A minibinder against autophagy-related protein 8

The binder covered an exposed strand edge of autophagy-related protein 8 and the helices on either side, a surface of hydrophobic patches bordered by several basic residues.

Target sequence: MSSFKSEYPFEKRKAESERICSQFENRVPVICERAEKSDIPEVDRRKYLVPADLTVGQFVYVIRRRIKLPAEKAIFIFVNDTLPPTAALMFAVYQEHKDKDGFLYVKYSGENTFGSEENQ

Starting binder sequence: EEEEEEEEEEEGGPLFVITFKDKDGDEIDVIGPKEPKDPKEARKELKEEARKTAKEFLKFFAENGKEVEPRKIILLR

The binder's third strand paired with the target's edge, Asp29 and Ile31 making backbone hydrogen bonds to the stretch from target Lys47 to Leu49. The binder's helix lay against target Phe24, while its second and fourth strands reached toward target Val62 and Arg66. All structures and effects on binding described here came from computation, not experiment. Each variant was made from, and compared with, the template, the best design so far, and its changes were carried forward only where stated.

1. Serine was put in place of Glu6, a residue of the binder's first strand with no lasting contact with the target. Predicted binding was essentially unchanged. The serine made no steady contact either, suggesting that the position contributed little to recognition.

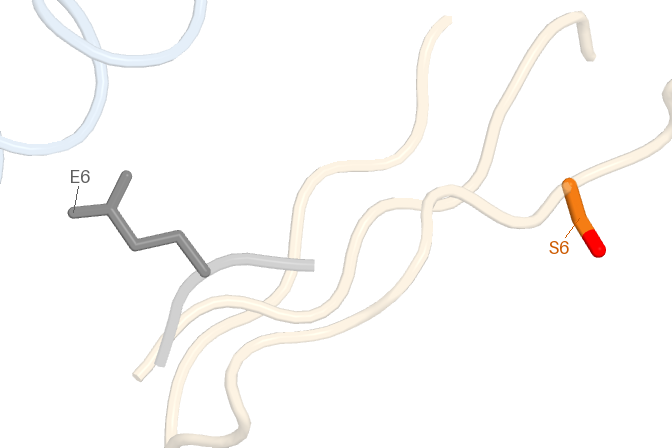
Serine in place of Glu6, with the old binder laid onto the new pose; close-ups show old side chains gray, new ones orange and target residues blue, though none is near enough here. Each close-up shows one of several predicted models, with close polar atoms joined by dashes; the description keeps to bonds found in a majority of the models.

2. This variant carried isoleucine in place of Val17, proline in place of Val30 and methionine in place of Leu76, on the second, third and fourth strands. Val17 had grazed target Val62 and Arg66, Val30 had rested on target Leu49, and Leu76 on target Val62 and Arg65. Predicted binding was greatly reduced, and the complex could not be modelled reliably. Proline, which lacks an amide hydrogen, may have distorted the pairing strand, although it was not tested alone.

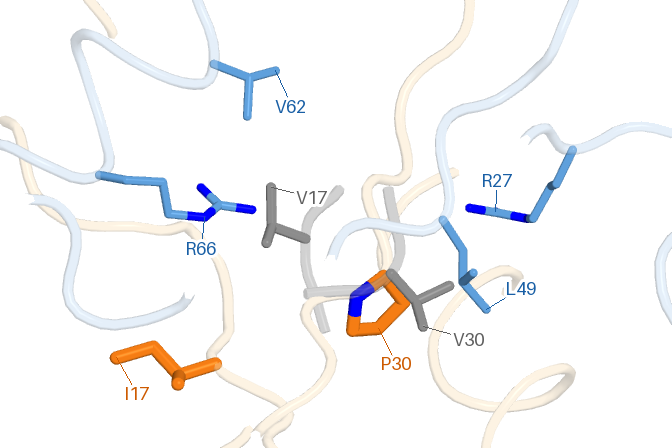
Proline in place of Val30 and isoleucine in place of Val17, with target Arg27, Leu49, Val62 and Arg66.

3. In the binder's helix, serine stood in place of Glu63, which had brushed target Gln23. This left predicted binding about the same. Serine had no steady partner, and binder Ile31 gained a contact with target Leu54. The glutamate's glancing contact appeared dispensable.

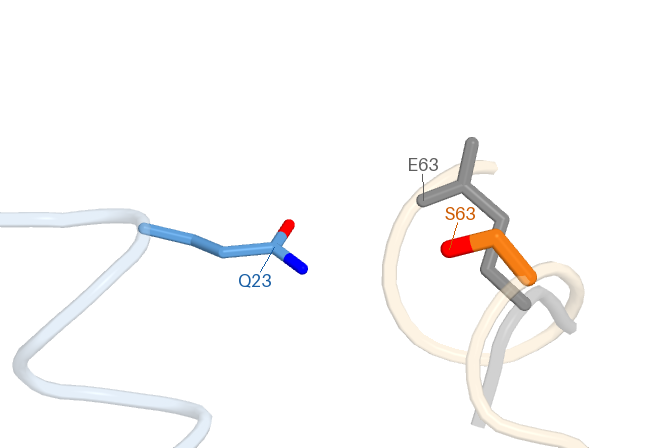
Serine in place of Glu63, with target Gln23.

4. Alanine was tried in place of Asp29, which, besides pairing through its backbone, had lain against target Arg45 and Tyr48 and formed salt bridges with target Arg45 and Arg66. Predicted binding was reduced. Alanine kept the backbone bonds and the Tyr48 contact, but the salt bridges disappeared, as did a hydrogen bond from binder Thr19 to target Arg66. A negative charge probably suited this site between arginines.

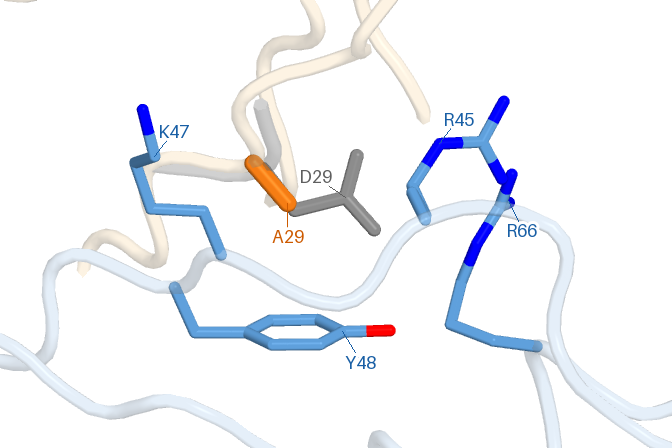
Alanine in place of Asp29, with target Arg45, Lys47, Tyr48 and Arg66.

5. Aspartate in place of Glu6 was combined with methionine in place of both Phe60 and Phe61 in the helix. Glu6 had no steady partner, Phe60 had covered target Arg19, Ile20, Gln23 and Phe24, and Phe61 had only just reached target Leu49. No appreciable change in predicted binding followed. Of the new residues, only Met60 made steady contacts, with target Gln23 and Phe24. The helix lost other contacts, but gains elsewhere, including a hydrogen bond from binder Lys34 to the backbone of target Asp53, may have compensated.

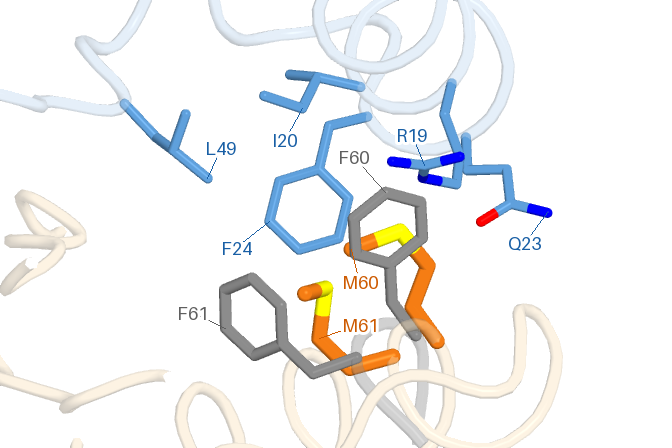
Methionine in place of Phe60 and Phe61, with target Arg19, Ile20, Gln23, Phe24 and Leu49.

6. The changes were proline in place of Leu15, serine in place of Ile31 and leucine in place of Phe57. Leu15, on the second strand, had touched target Leu54; Ile31 had nestled among target Val50, Pro51, Phe59 and Val62; and the helical Phe57 had met target Phe24, Arg27 and Leu49. Predicted binding was sharply reduced, with no dependable arrangement of the two chains. Loss of hydrophobic packing was a likely cause, though the share of each change was unknown.

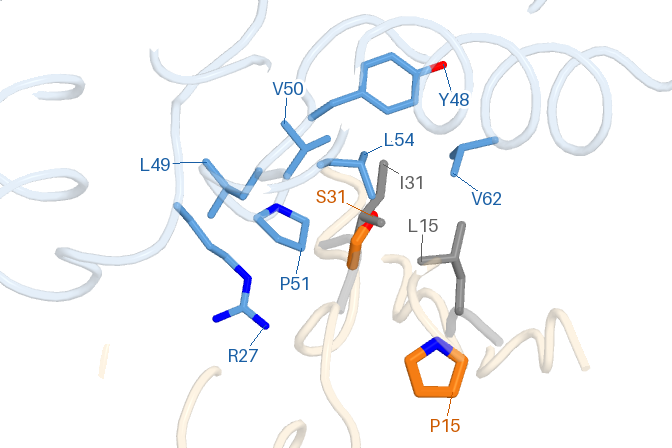
Serine in place of Ile31 and proline in place of Leu15, with target residues including Val50, Pro51, Leu54 and Val62.

7. Leucine in place of Asp29 came with isoleucine in place of Phe61 and asparagine in place of Ile74. Asp29 had bridged target Arg45 and Arg66, whereas Phe61 and the fourth-strand Ile74 had merely skimmed target Leu49 and Arg66, respectively. The result was a large reduction in predicted binding, and the binder's placement became uncertain. Removing the carboxylate plausibly contributed, as with alanine, and the other changes may have disturbed the binder's own packing.

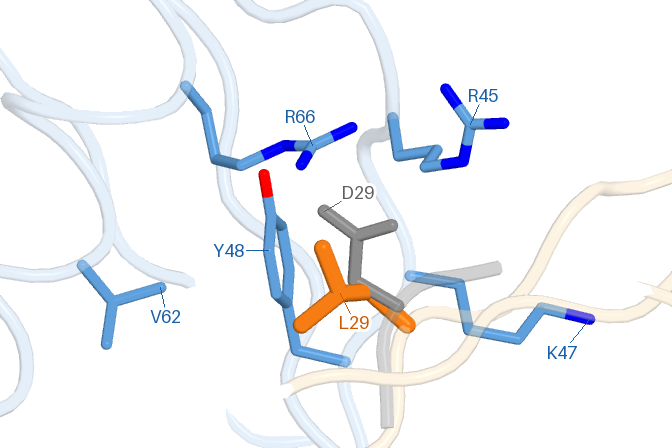
Leucine in place of Asp29, with target Arg45, Lys47, Tyr48, Val62 and Arg66.

8. Lysine was introduced in place of Pro33, a third-strand residue that had rested against target Pro51. Predicted binding was greatly improved, and this variant became the template. Lys33 lay against target Asp53, forming a salt bridge and a hydrogen bond to its backbone. On the neighbouring strand, binder Leu15 gained contacts with target Gln58 and Tyr61, and binder Val17 with target Val62. Either the new charge pair or relief from proline's backbone constraints could have been responsible.

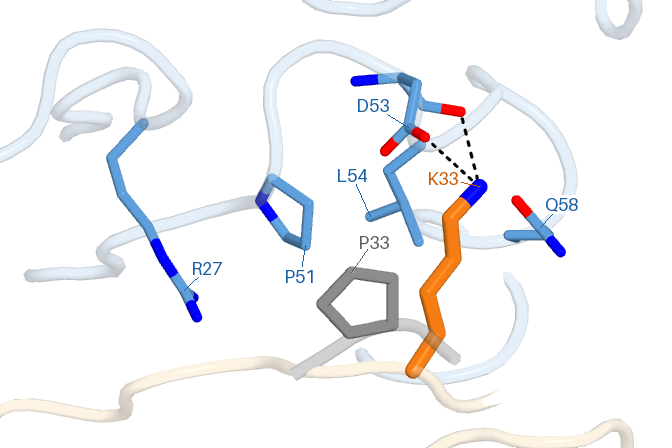
Lysine in place of Pro33, with target Arg27, Pro51, Asp53, Leu54 and Gln58.

9. Methionine went in place of Ile28, which had leaned from the third strand onto target Lys47 and Leu49. Predicted binding stayed about level. Methionine touched both residues too, so a flexible hydrophobic chain seemed adequate in this template.

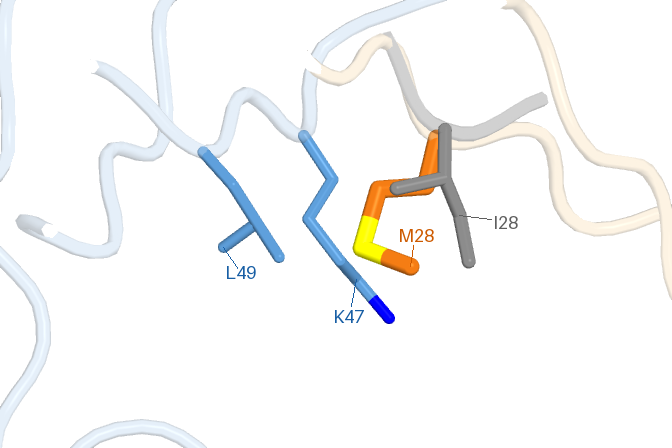
Methionine in place of Ile28, with target Lys47 and Leu49.

10. Leucine was put in place of Lys33, the partner of target Asp53. Predicted binding was effectively unchanged, although leucine only brushed target Pro51, Asp53 and Gln58. The salt bridge thus appeared unnecessary, pointing to removal of proline as the source of the earlier gain.

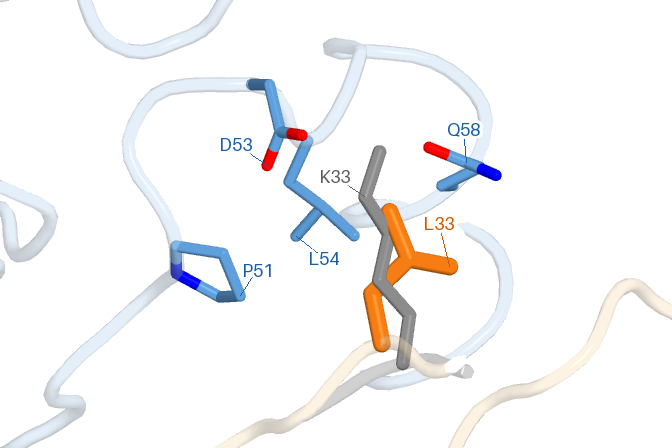
Leucine in place of Lys33, with target Pro51, Asp53, Leu54 and Gln58.

11. Isoleucine was tried in place of Lys33, which in the template still bonded to target Asp53. Again predicted binding held steady. Isoleucine settled against target Pro51, as the original proline had. That a charged residue and two aliphatic ones served equally suggested that the backbone mattered more here than the side chain.

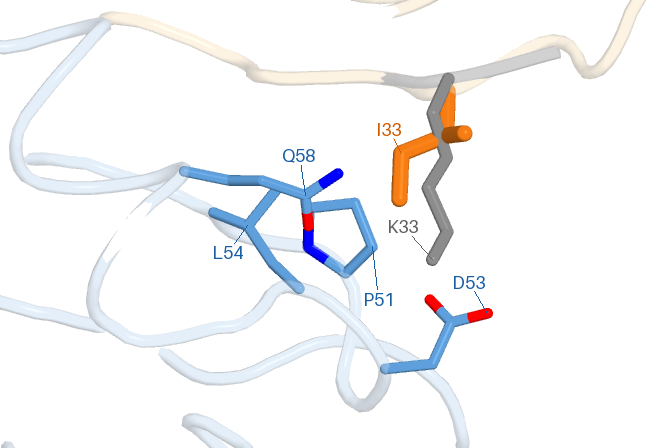
Isoleucine in place of Lys33, with target Pro51, Asp53, Leu54 and Gln58.

12. On the third strand, phenylalanine stood in place of Glu27, which had formed a salt bridge with target Arg45 but also lay near the negative charge of target Asp44. Predicted binding improved, and the change was carried into the template. The ring rested on both Asp44 and Arg45. Removing the repulsion while offering a broad, flat surface probably outweighed the lost salt bridge.

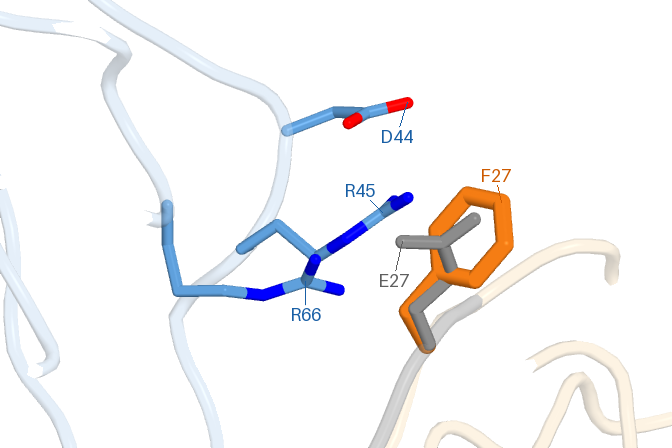
Phenylalanine in place of Glu27, with target Asp44, Arg45 and Arg66.

13. Methionine was again put in place of Ile28, which touched target Lys47 and Leu49 and now adjoined binder Phe27. This time predicted binding was reduced. Methionine retained Lys47 but lost Leu49, and a new salt bridge from binder Lys66 to target Glu16 did not make up the difference. Tolerance of methionine seemed to depend on whether its surroundings let it reach Leu49.

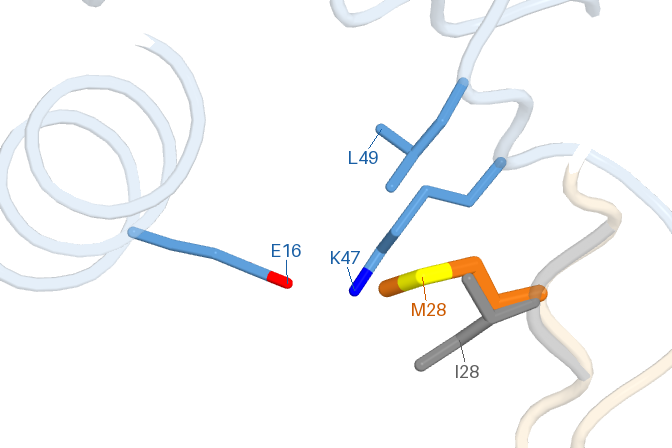
Methionine in place of Ile28, with target Glu16, Lys47 and Leu49.

14. In a binder loop, asparagine went in place of Glu11, whose backbone had hydrogen-bonded to target Tyr61. Predicted binding was much as before. Asparagine made no persistent contact, implying that this peripheral bond was worth little.

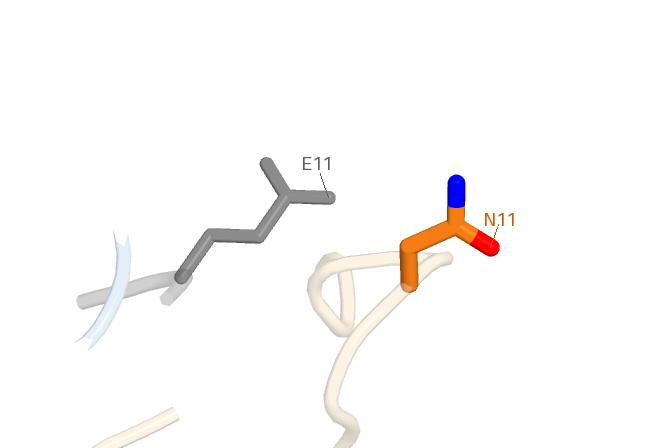
Asparagine in place of Glu11, with the old binder laid onto the new pose and no target residue near enough to draw.

15. This variant had glutamine in place of Glu10, leucine in place of Gly12 and tryptophan in place of Phe27. The two loop residues had grazed target Tyr61, and Phe27 had covered target Asp44 and Arg45. Predicted binding was improved, and all three changes entered the template. Gln10 and Leu12 made no steady contacts, whereas Trp27 kept the packing and added a hydrogen bond to Asp44, as its indole NH allows. The backbone of binder Arg77 also bonded to target Tyr61. Tryptophan was a plausible contributor, but no variant separated it from the loop changes.

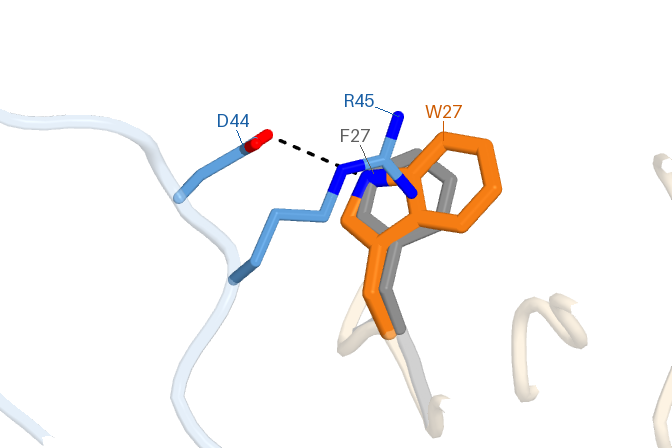
Tryptophan in place of Phe27, with target Asp44 and Arg45.

16. Tryptophan in place of both Asp24 and Asp29 was combined with leucine in place of Phe60. Asp24, in a loop, had skimmed target Tyr8; Asp29 had touched target Tyr48 and paired with target Arg66; and Phe60 had covered target Arg19, Ile20, Gln23 and Phe24. Predicted binding was greatly reduced. Trp24 spread over target Phe4, Tyr8, Lys12 and Glu16, and Trp29 kept the backbone bonds while meeting target Arg45, Tyr48, Val62 and Arg66. The added packing apparently could not offset the losses, which included the Arg66 salt bridge and, at Leu60, the Ile20 contact. No single change could be blamed.

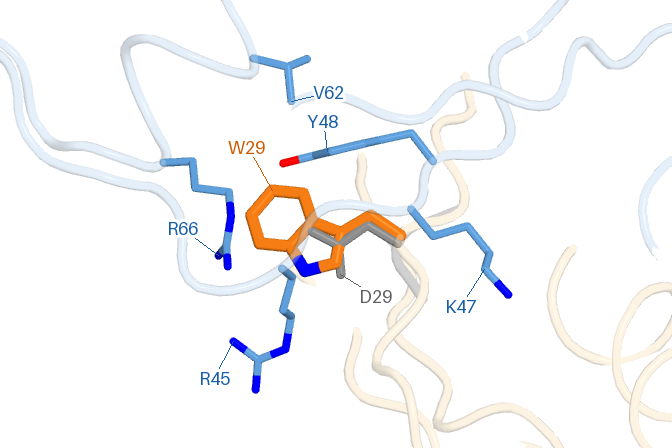
Tryptophan in place of Asp29, with target Arg45, Lys47, Tyr48, Val62 and Arg66.

17. Leucine was tried alone in place of Phe57, which had reached from the helix to target Phe24, Arg27 and Leu49. The change reduced predicted binding. Leucine touched only Phe24, while binder Ile28 lost target Leu49 and binder Ile31 lost target Val50. The larger ring probably both filled this patch and helped to seat the pairing strand.

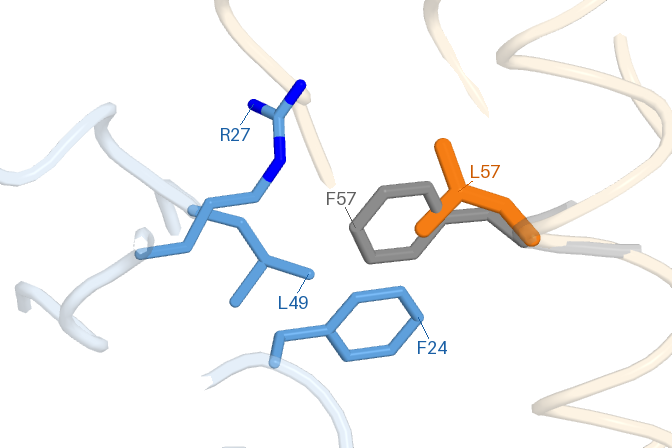
Leucine in place of Phe57, with target Phe24, Arg27 and Leu49.

The best design was variant 15, whose predicted binding was greatly improved over the start. It carried glutamine in place of Glu10, leucine in place of Gly12, tryptophan in place of Glu27 and lysine in place of Pro33.

Final binder sequence: EEEEEEEEEQELGPLFVITFKDKDGDWIDVIGKKEPKDPKEARKELKEEARKTAKEFLKFFAENGKEVEPRKIILLR

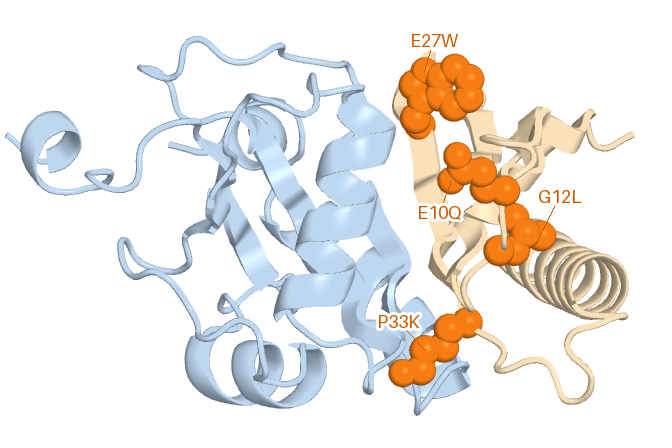
The final complex, with the target pale blue, the binder pale orange and side chains that differ from the start as orange spheres.

The predictions favored a binder with a regular strand paired to target Lys47 and Leu49. Along that strand they favored an aromatic residue at binder position 27, over target Asp44 and Arg45; isoleucine at 28, reaching target Leu49; and aspartate at 29, beside target Arg66. Binder Val30 and Ile31 supplied hydrophobic packing, though each was altered only alongside other changes. At position 33, lysine, leucine and isoleucine served about equally. In the binder's helix, phenylalanine was preferred at 57, against target Phe24 and Leu49, while 60 tolerated methionine in one combination. The predictions argued against proline in the pairing strand, loss of the charge at 29 and a smaller side chain at 57.